Researcher: The target is the [ribosomal protein bS18]-alanine N-acetyltransferase of Parvimonas, with this sequence: MILYRYAENKDVFDILSLDNENFSNNFKEAFYLEYIKNQRVIVAEKEENVIGYVIFNQILDEAEIYKIVVLKELRKKQIAFKIIEFLLNELKKNNVKKIFLEVRKNNIPAINLYKKCGFINIREIVDYYNNPKENGIMMLKEVV

The starting minibinder is: NKDEEYAREAEELMKEFDEKVYDPGMVGEVGKILVEVKILADKNKRAEEILYELRERIKKIEFL

This is the structural model for those sequences.
């Protein structure tokens, strides 16, 4: 059974591990702890292990999704969709009206997932991503 | 002129943002600056442009 909830400080190492980050990266840990403190991180938990997360921000009635990560061997499950669904319900409760994200142009599975969640393409951004260099697609969901 | 005053306020907030955005301990303070700029952005085109730029800087610094 998978639990979807706001992250807590105890989750930070599992979150960074999902990113393939060095565990001694003090800058990224401190950064993520501040987002966790402000309820800007939601996790998917299975058997007390974090198997996916989203990190986002909200400024008044607008929100941005910064990153969604799911454990590699579980990516074909509905976990990413459920994380986004939980987040969208929370943002609606908080009176968010517009939600933005960016995604690599060639990440077709992610783009299709976001379209299923009600996001639409609004802009292509040349060379937005590096390693490899790739255009970004900015997507928007308006909350009714 | 109110429009010029709002633009100047947004420019000053951008300076404060630049002083804090690279410090993880200042995430909360950066958030407060973004709220203030967002309020101005509803009234002023320059403030709206600044808000967009600050959001892009955060993503470039922290997530990209």
């Amino acid at each position: 059974m998978i639990l979807y909830r706001y992250a807590e400080n105890k989750d930070v190492f599992d979150i960074l591990s999902l990113d393939n980050e060095n565990f001694s990266n003090n800058f990224k840990e401190a950064f993520y702890l501040e987002y966790i403190k402000n309820q800007r991180v939601i996790v998917a938990e299975k058997e007390e292990n974090v198997i996916g997360y989203v990190i986002f921000n909200q400024i008044l009635d607008e929100a941005e999704i910064y990153k969604i990560v799911v454990l590699k061997e579980l990516r074909k499950k509905q976990i990413a969709f459920k994380i986004i669904e939980f987040l969208l319900n929370e943002l609606k409760k908080n009176n968010v009206k517009k939600i933005f994200l960016e995604v690599r142009k060639n990440n077709i599975p992610a783009i299709n997932l976001y379209k299923k969640c009600g996001f639409i393409n609004i802009r292509e951004i040349v060379d937005y991503y590096n390693n490899p260099k790739e255009n970004g697609i900015m997507m928007l969901k308006e909350v009714v | 002129n109110k429009d010029e005053e709002y633009a100047r306020e947004a420019e000053e907030l951008m300076k404060e943002f630049d002083e804090k955005v690279y410090d993880p301990g200042m995430v909360g303070e950066v958030g407060k600056i973004l709220v203030e700029v967002k309020i101005l952005a509803d009234k002023n085109k320059r403030a709206e442009e600044i808000l967009y730029e600050l959001r892009e800087r955060i993503k470039k610094i922290e997530f990209l």

Modeller: Every structure here, and every verdict on binding, is computed rather than measured.

Researcher: The binder's last residue, Leu64, rests against target Tyr128 and Tyr129. L64Y: good idea or bad idea?

Modeller: Neither, really. Predicted binding holds steady. The tyrosine makes no lasting contact, while binder Lys59 gains a hydrogen bond to target Tyr128. Those leucine contacts seem dispensable, and the parent sequence stays.

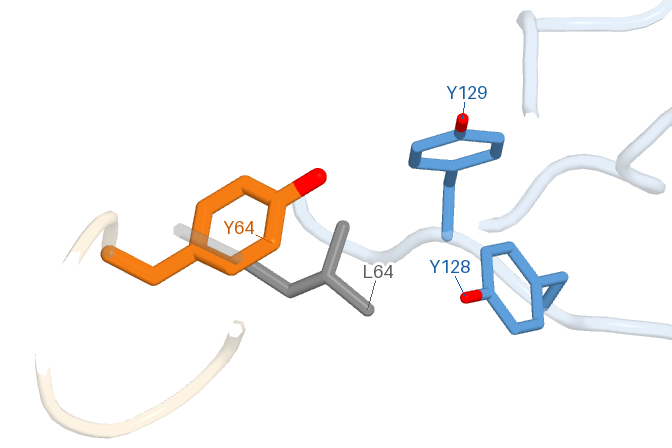
L64Y near target Tyr128 and Tyr129, with the old side chain gray, the new one orange and target residues blue. Throughout, dashed lines are the polar contacts of just the one model drawn; the text goes by what most predictions agree on, which may be fewer bonds.

Researcher: Binder Lys59 forms salt bridges with target Glu64 and Glu102, and binder Phe63 lies against target Tyr35, Ile55 and Tyr66. How does binding shift, if at all, with K59R plus F63I?

Modeller: It is predicted to shift sharply downward. The arginine keeps the bridge to Glu102 but loses Glu64, and the isoleucine makes only a backbone hydrogen bond to target Lys67. Either the missing bridge or the lost aromatic packing could be responsible.

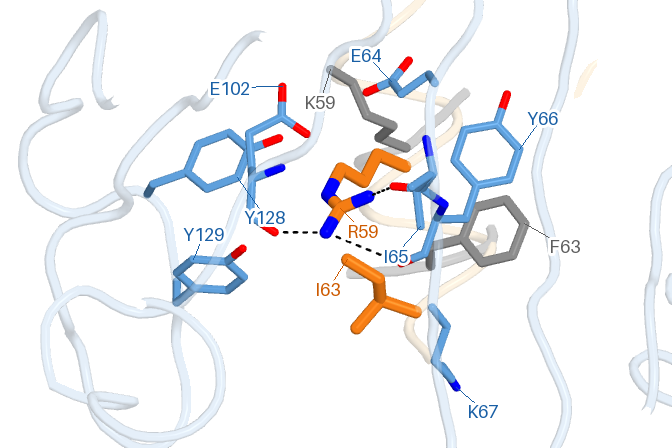
K59R and F63I with target Glu64, Tyr66, Lys67 and Glu102.

Researcher: In the binder's third helix, Arg55 bridges target Glu62 and Glu64, and Ile58 grazes target Tyr35 and Tyr66. Is the version with R55Q and I58S a better binder than the parent sequence?

Modeller: No, it's predicted to be far poorer, with no reliable placement on the target. Glutamine cannot form salt bridges, a plausible cause, though serine also removes hydrophobic surface.

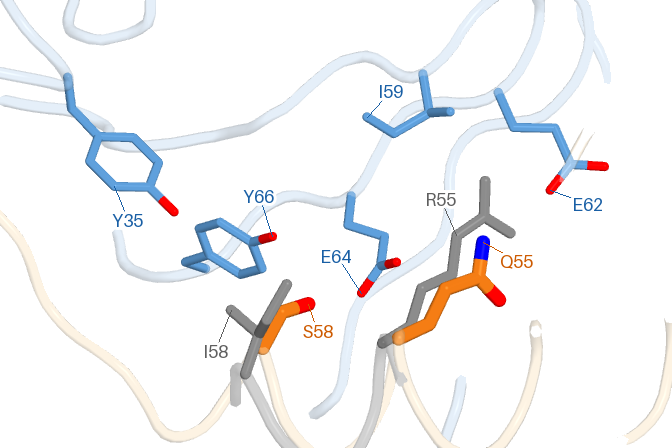
R55Q and I58S laid onto the parent's pose, near target Tyr35, Glu62, Glu64 and Tyr66.

Researcher: Binder Tyr22, in a loop, brushes target Phe27. Lys38, in the second helix, lies along target Ile59 and Leu60 and bridges Asp61 and Glu62. Would Y22H with K38E make a stronger or weaker candidate?

Modeller: Much weaker, the prediction suggests, and the binding arrangement becomes uncertain. A glutamate facing acidic residues would probably be repelled, although the histidine's share can't be separated.

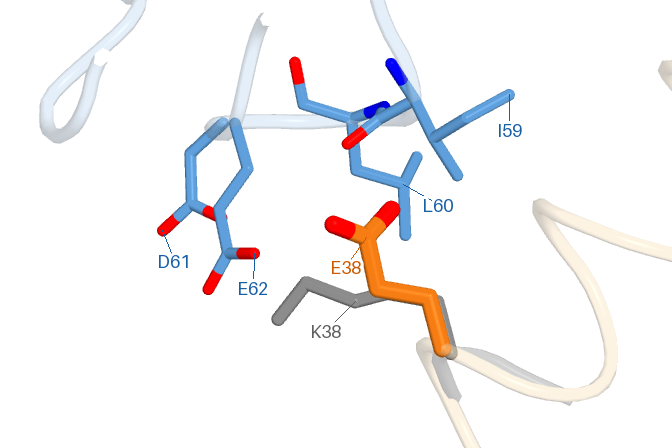
K38E laid onto the parent's pose, beside target Ile59, Leu60, Asp61 and Glu62.

Researcher: The binder's tail meets target tyrosines through Phe63 and Leu64. With F63T and L64Q, does it bind more tightly?

Modeller: No, predicted binding is far weaker, with no dependable pose. Polar side chains likely suit this aromatic surface poorly. Since Leu64's contacts seem dispensable, I suspect Phe63, but neither substitution is isolated.

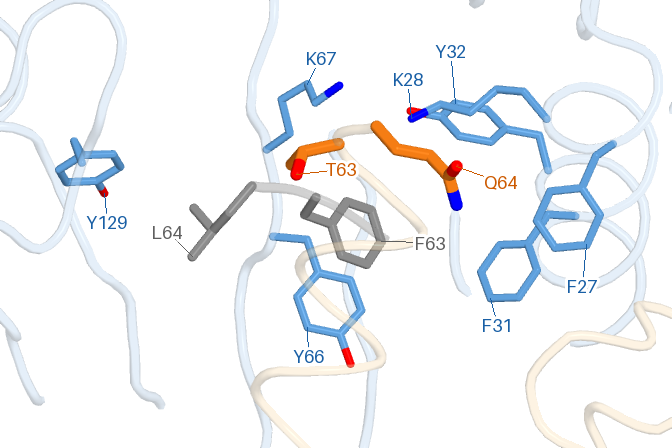
F63T and L64Q among target Phe27, Phe31, Tyr66 and Tyr129.

Researcher: What about R55M alone, at the binder arginine bridging target Glu62 and Glu64? Good idea or bad?

Modeller: Bad idea by the prediction: binding drops steeply and the complex has no convincing arrangement. Methionine is long but neutral, so the charge seems to matter.

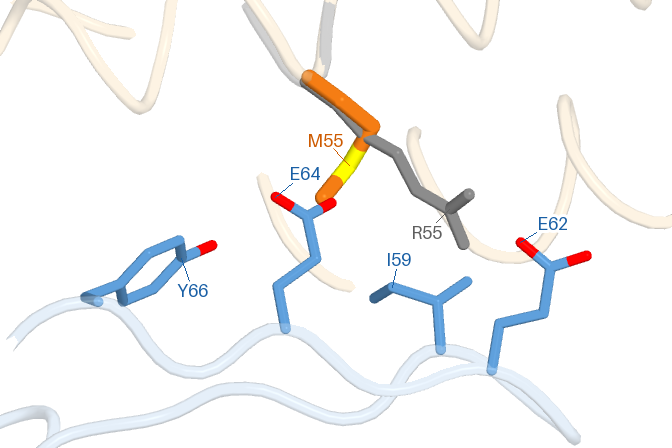
R55M laid onto the parent's pose, near target Ile59, Glu62 and Glu64.

Researcher: Binder Leu34, in the second helix, touches target Ile59. How does binding shift if L34M accompanies R55M?

Modeller: It shifts plainly downward from the parent sequence in the prediction. Met34 still touches Ile59 and Met55 lies against target Glu64, but the arginine's bridges are gone, as is binder Lys59's bridge to Glu64. The contacts don't explain why this is milder than R55M alone.

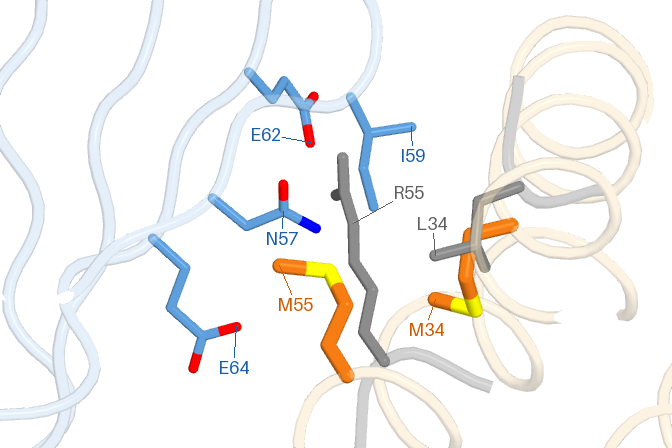
L34M and R55M with target Asn57, Ile59, Glu62 and Glu64.

Researcher: K38W replaces the binder lysine spanning target Ile59 through Glu62. Is that a better binder?

Modeller: No, a much poorer one as modelled, without a trustworthy pose. Tryptophan offers the acidic residues no positive charge, and its bulk may fit badly.

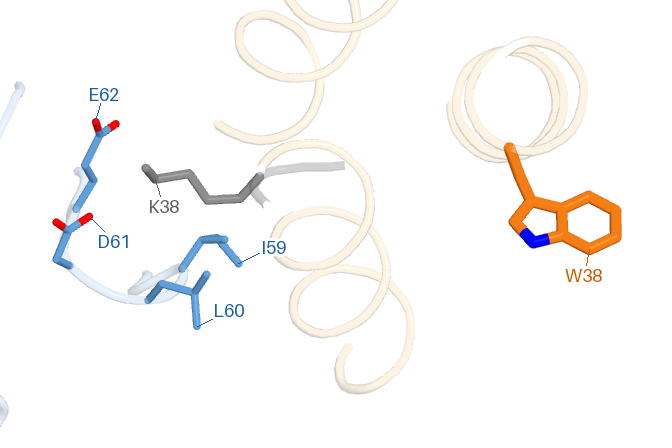
K38W laid onto the parent's pose, beside target Ile59, Leu60, Asp61 and Glu62.

Researcher: Take L34Y, next to target Ile59, with K59R, at the binder lysine bridging target Glu64 and Glu102. Stronger or weaker?

Modeller: Far weaker, it seems, and the predicted placement is unreliable. Both arginine variants fare badly, hinting that charge alone is insufficient at binder position 59, but each carries another substitution.

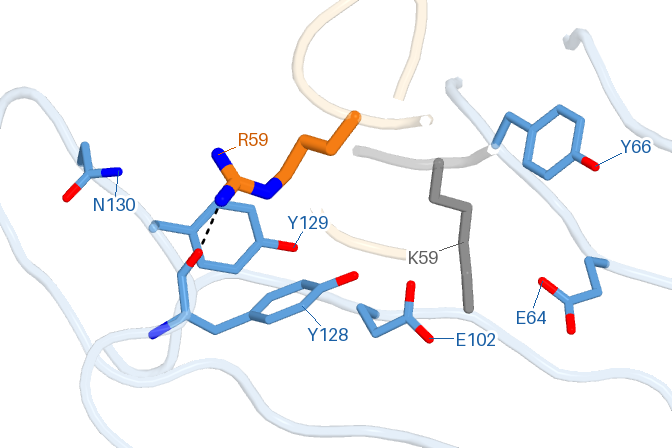
K59R near target Glu64, Tyr66, Glu102 and Tyr128.

Researcher: Late in the third helix, binder Glu62 touches target Phe31 and hydrogen-bonds to Tyr35. Does E62L bind more tightly?

Modeller: Yes, it is predicted to. The leucine nestles against target Tyr35 and Tyr66, and binder Ile61 reaches target Phe31. A hydrocarbon side chain probably suits these rings better than a carboxylate, which is costly to strip of water. This becomes the parent sequence.

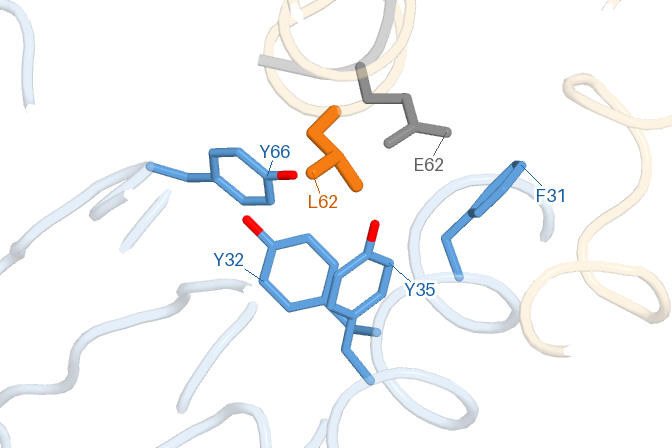
E62L among target Phe31, Tyr32, Tyr35 and Tyr66.

Researcher: Binder Leu34 contacts target Ile59, and binder Lys59 bridges target Glu64 and Glu102 and now hydrogen-bonds to Tyr128. L34K with K59Y: good idea or bad?

Modeller: Bad idea; predicted binding falls a long way, and no clear pose emerges. Tyrosine cannot replace those salt bridges, though the new lysine may contribute too.

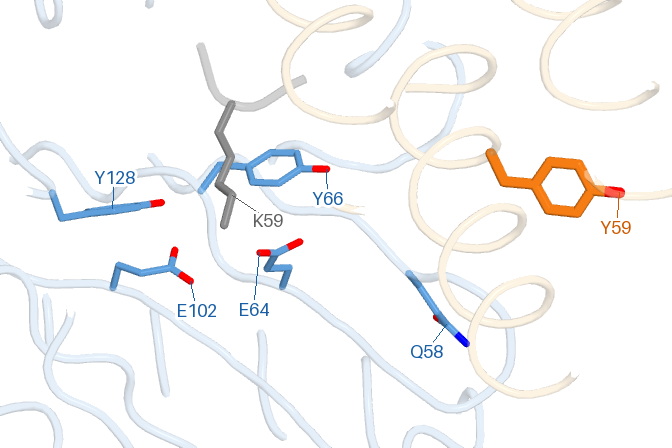
K59Y laid onto the parent's pose, near target Glu64, Tyr66, Glu102 and Tyr128.

Researcher: Binder Lys38 still lies along target Ile59 and Leu60 and bridges Glu62. Which way does K38L move binding?

Modeller: Steeply downward in the prediction, leaving the placement uncertain. Leucine could suit the hydrophobic neighbours, so, as with the other replacements here, the lost positive charge is the likely problem.

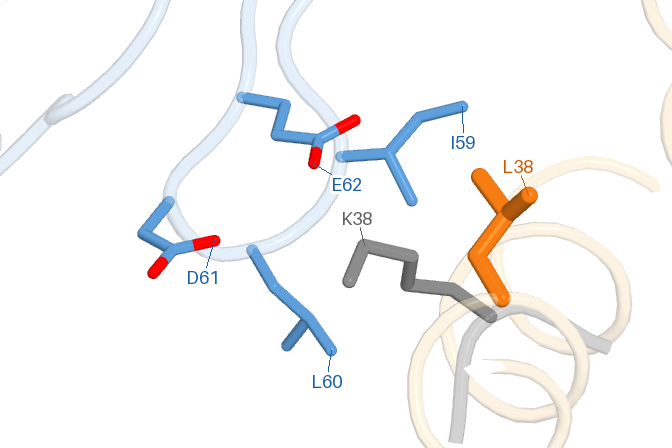
K38L laid onto the parent's pose, beside target Ile59, Leu60, Asp61 and Glu62.

Researcher: R55L replaces the binder arginine paired with target Glu62 and Glu64. Is it better than the parent sequence?

Modeller: No, it's computed to be far poorer. Leucine only skims target Ile59 and Glu64. Like glutamine and methionine, it leaves the glutamates without their charged partner, which probably explains the loss.

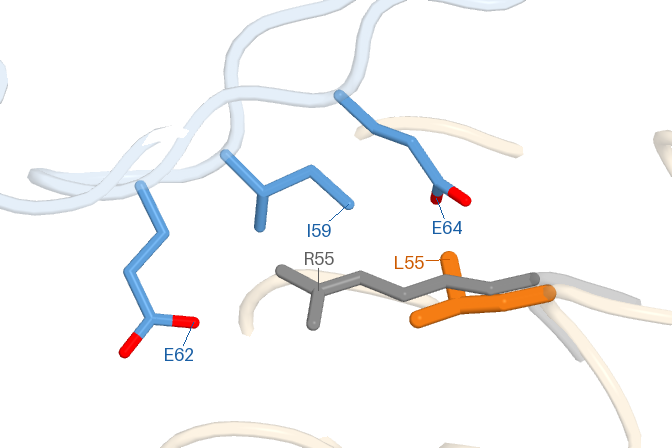
R55L near target Ile59, Glu62 and Glu64.

Researcher: In the third helix, binder Leu51 has no lasting target contact, and Ile58 now rests on target Tyr66. Would L51F with I58L be stronger or weaker?

Modeller: Stronger, the prediction suggests. Phe51 reaches target Ile59, while Leu58 only grazes target Tyr35, Asn57 and Tyr66. Binder Tyr52 gains a hydrogen bond to target Glu62, though binder Ile61 and Leu62 lose some aromatic contact. The larger ring may fill a gap, but neither substitution can take sole credit. Both enter the parent sequence.

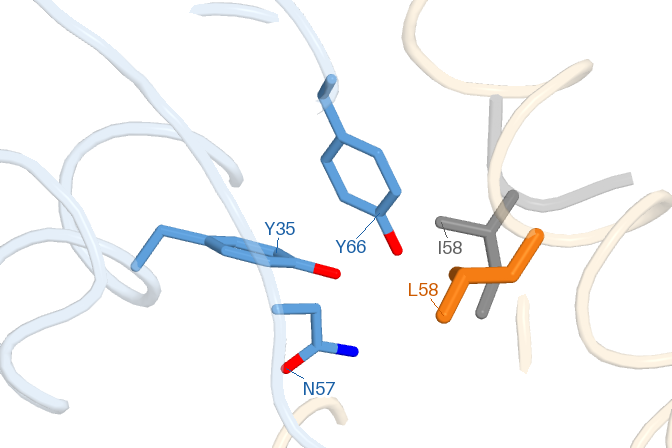
I58L with target Tyr35, Asn57 and Tyr66.

Researcher: Does L34Q alone, at the binder leucine touching target Ile59, bind more tightly?

Modeller: No, predicted binding is essentially unchanged. Glutamine still touches Ile59, so this contact apparently needn't come from a strictly hydrophobic residue. The parent sequence keeps leucine.

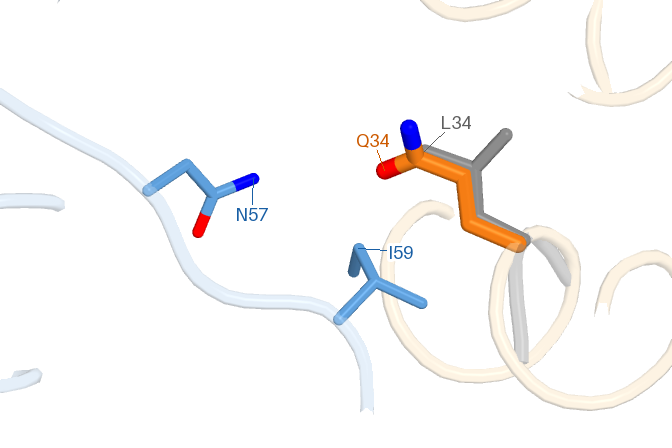
L34Q beside target Asn57 and Ile59.

Researcher: Binder Tyr22 brushes target Phe27 and Phe31. Is Y22D a good idea or a bad one?

Modeller: Neither; modelled binding stays level. Aspartate just skims Phe31, and contacts near the binder's tail are both gained and lost. Position 22 looks peripheral, and the substitution isn't kept.

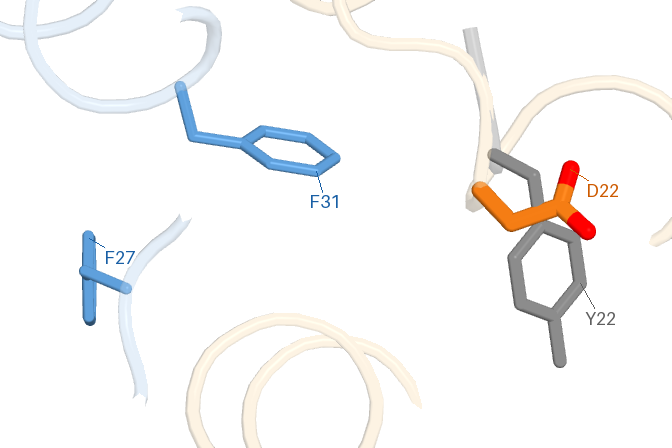
Y22D near target Phe27 and Phe31.

Researcher: Binder Ile61, at the end of the third helix, sits against target Phe27. How does binding shift with I61V?

Modeller: It shifts upward in the prediction. Valine meets target Phe31, the backbones of binder Val61 and Leu62 hydrogen-bond to target Lys28, and Leu62 regains target Tyr66, though binder Phe63 leaves target Tyr32 and Ile55. The smaller side chain may let the helix end settle closer to the target's loop. It is kept.

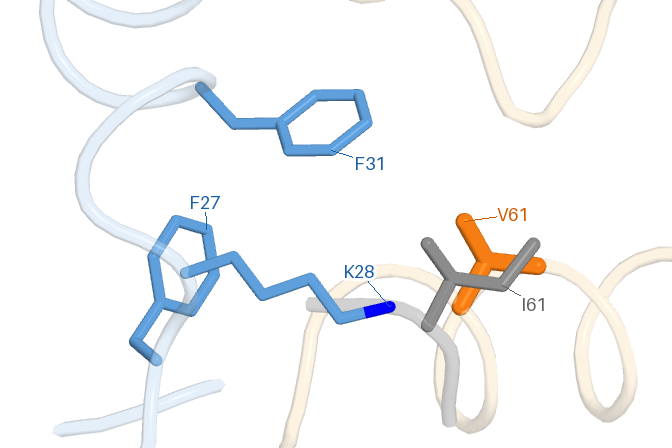
I61V with target Phe27, Lys28 and Phe31.

Researcher: Which design is best overall?

Modeller: The one carrying L51F, I58L, I61V and E62L. It is predicted to bind far better than the start, with a confidently modelled interface: NKDEEYAREAEELMKEFDEKVYDPGMVGEVGKILVEVKILADKNKRAEEIFYELRERLKKVLFL

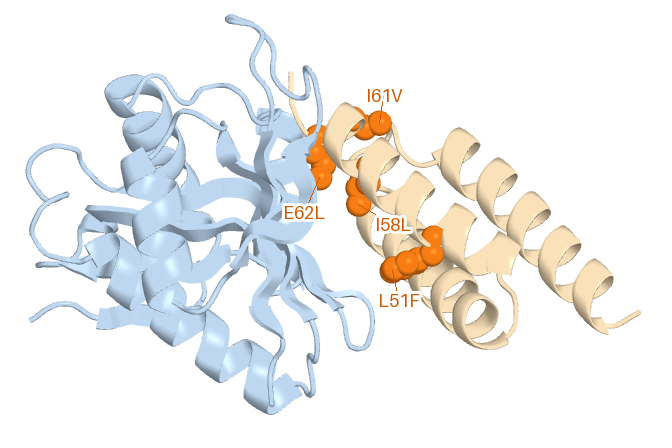
The final complex, with the target pale blue, the binder pale orange and the side chains that differ from the start as orange spheres.

Researcher: What does this target want from a binder?

Modeller: The predictions favor positive charges facing its acidic residues: binder Lys38 at target Asp61 and Glu62, Arg55 at Glu62 and Glu64, and Lys59 at Glu64 and Glu102. The evidence is firmest for Lys38 and Arg55, since Lys59 never changes alone.

They also favor hydrophobic side chains against the target's aromatic patch of Phe27, Phe31, Tyr35 and Tyr66: a compact valine at binder position 61, leucine at 62 and probably phenylalanine at 63. Phe51, beside target Ile59, is favored together with Leu58. Binder Pro24, Val27 and Val35 add nonpolar contact but are untested, while positions 22, 34 and 64 each tolerate a quite different residue.

The changes to avoid, by these predictions, are neutralizing or reversing the positive charges, putting glutamate at binder position 62, and making both tail residues polar.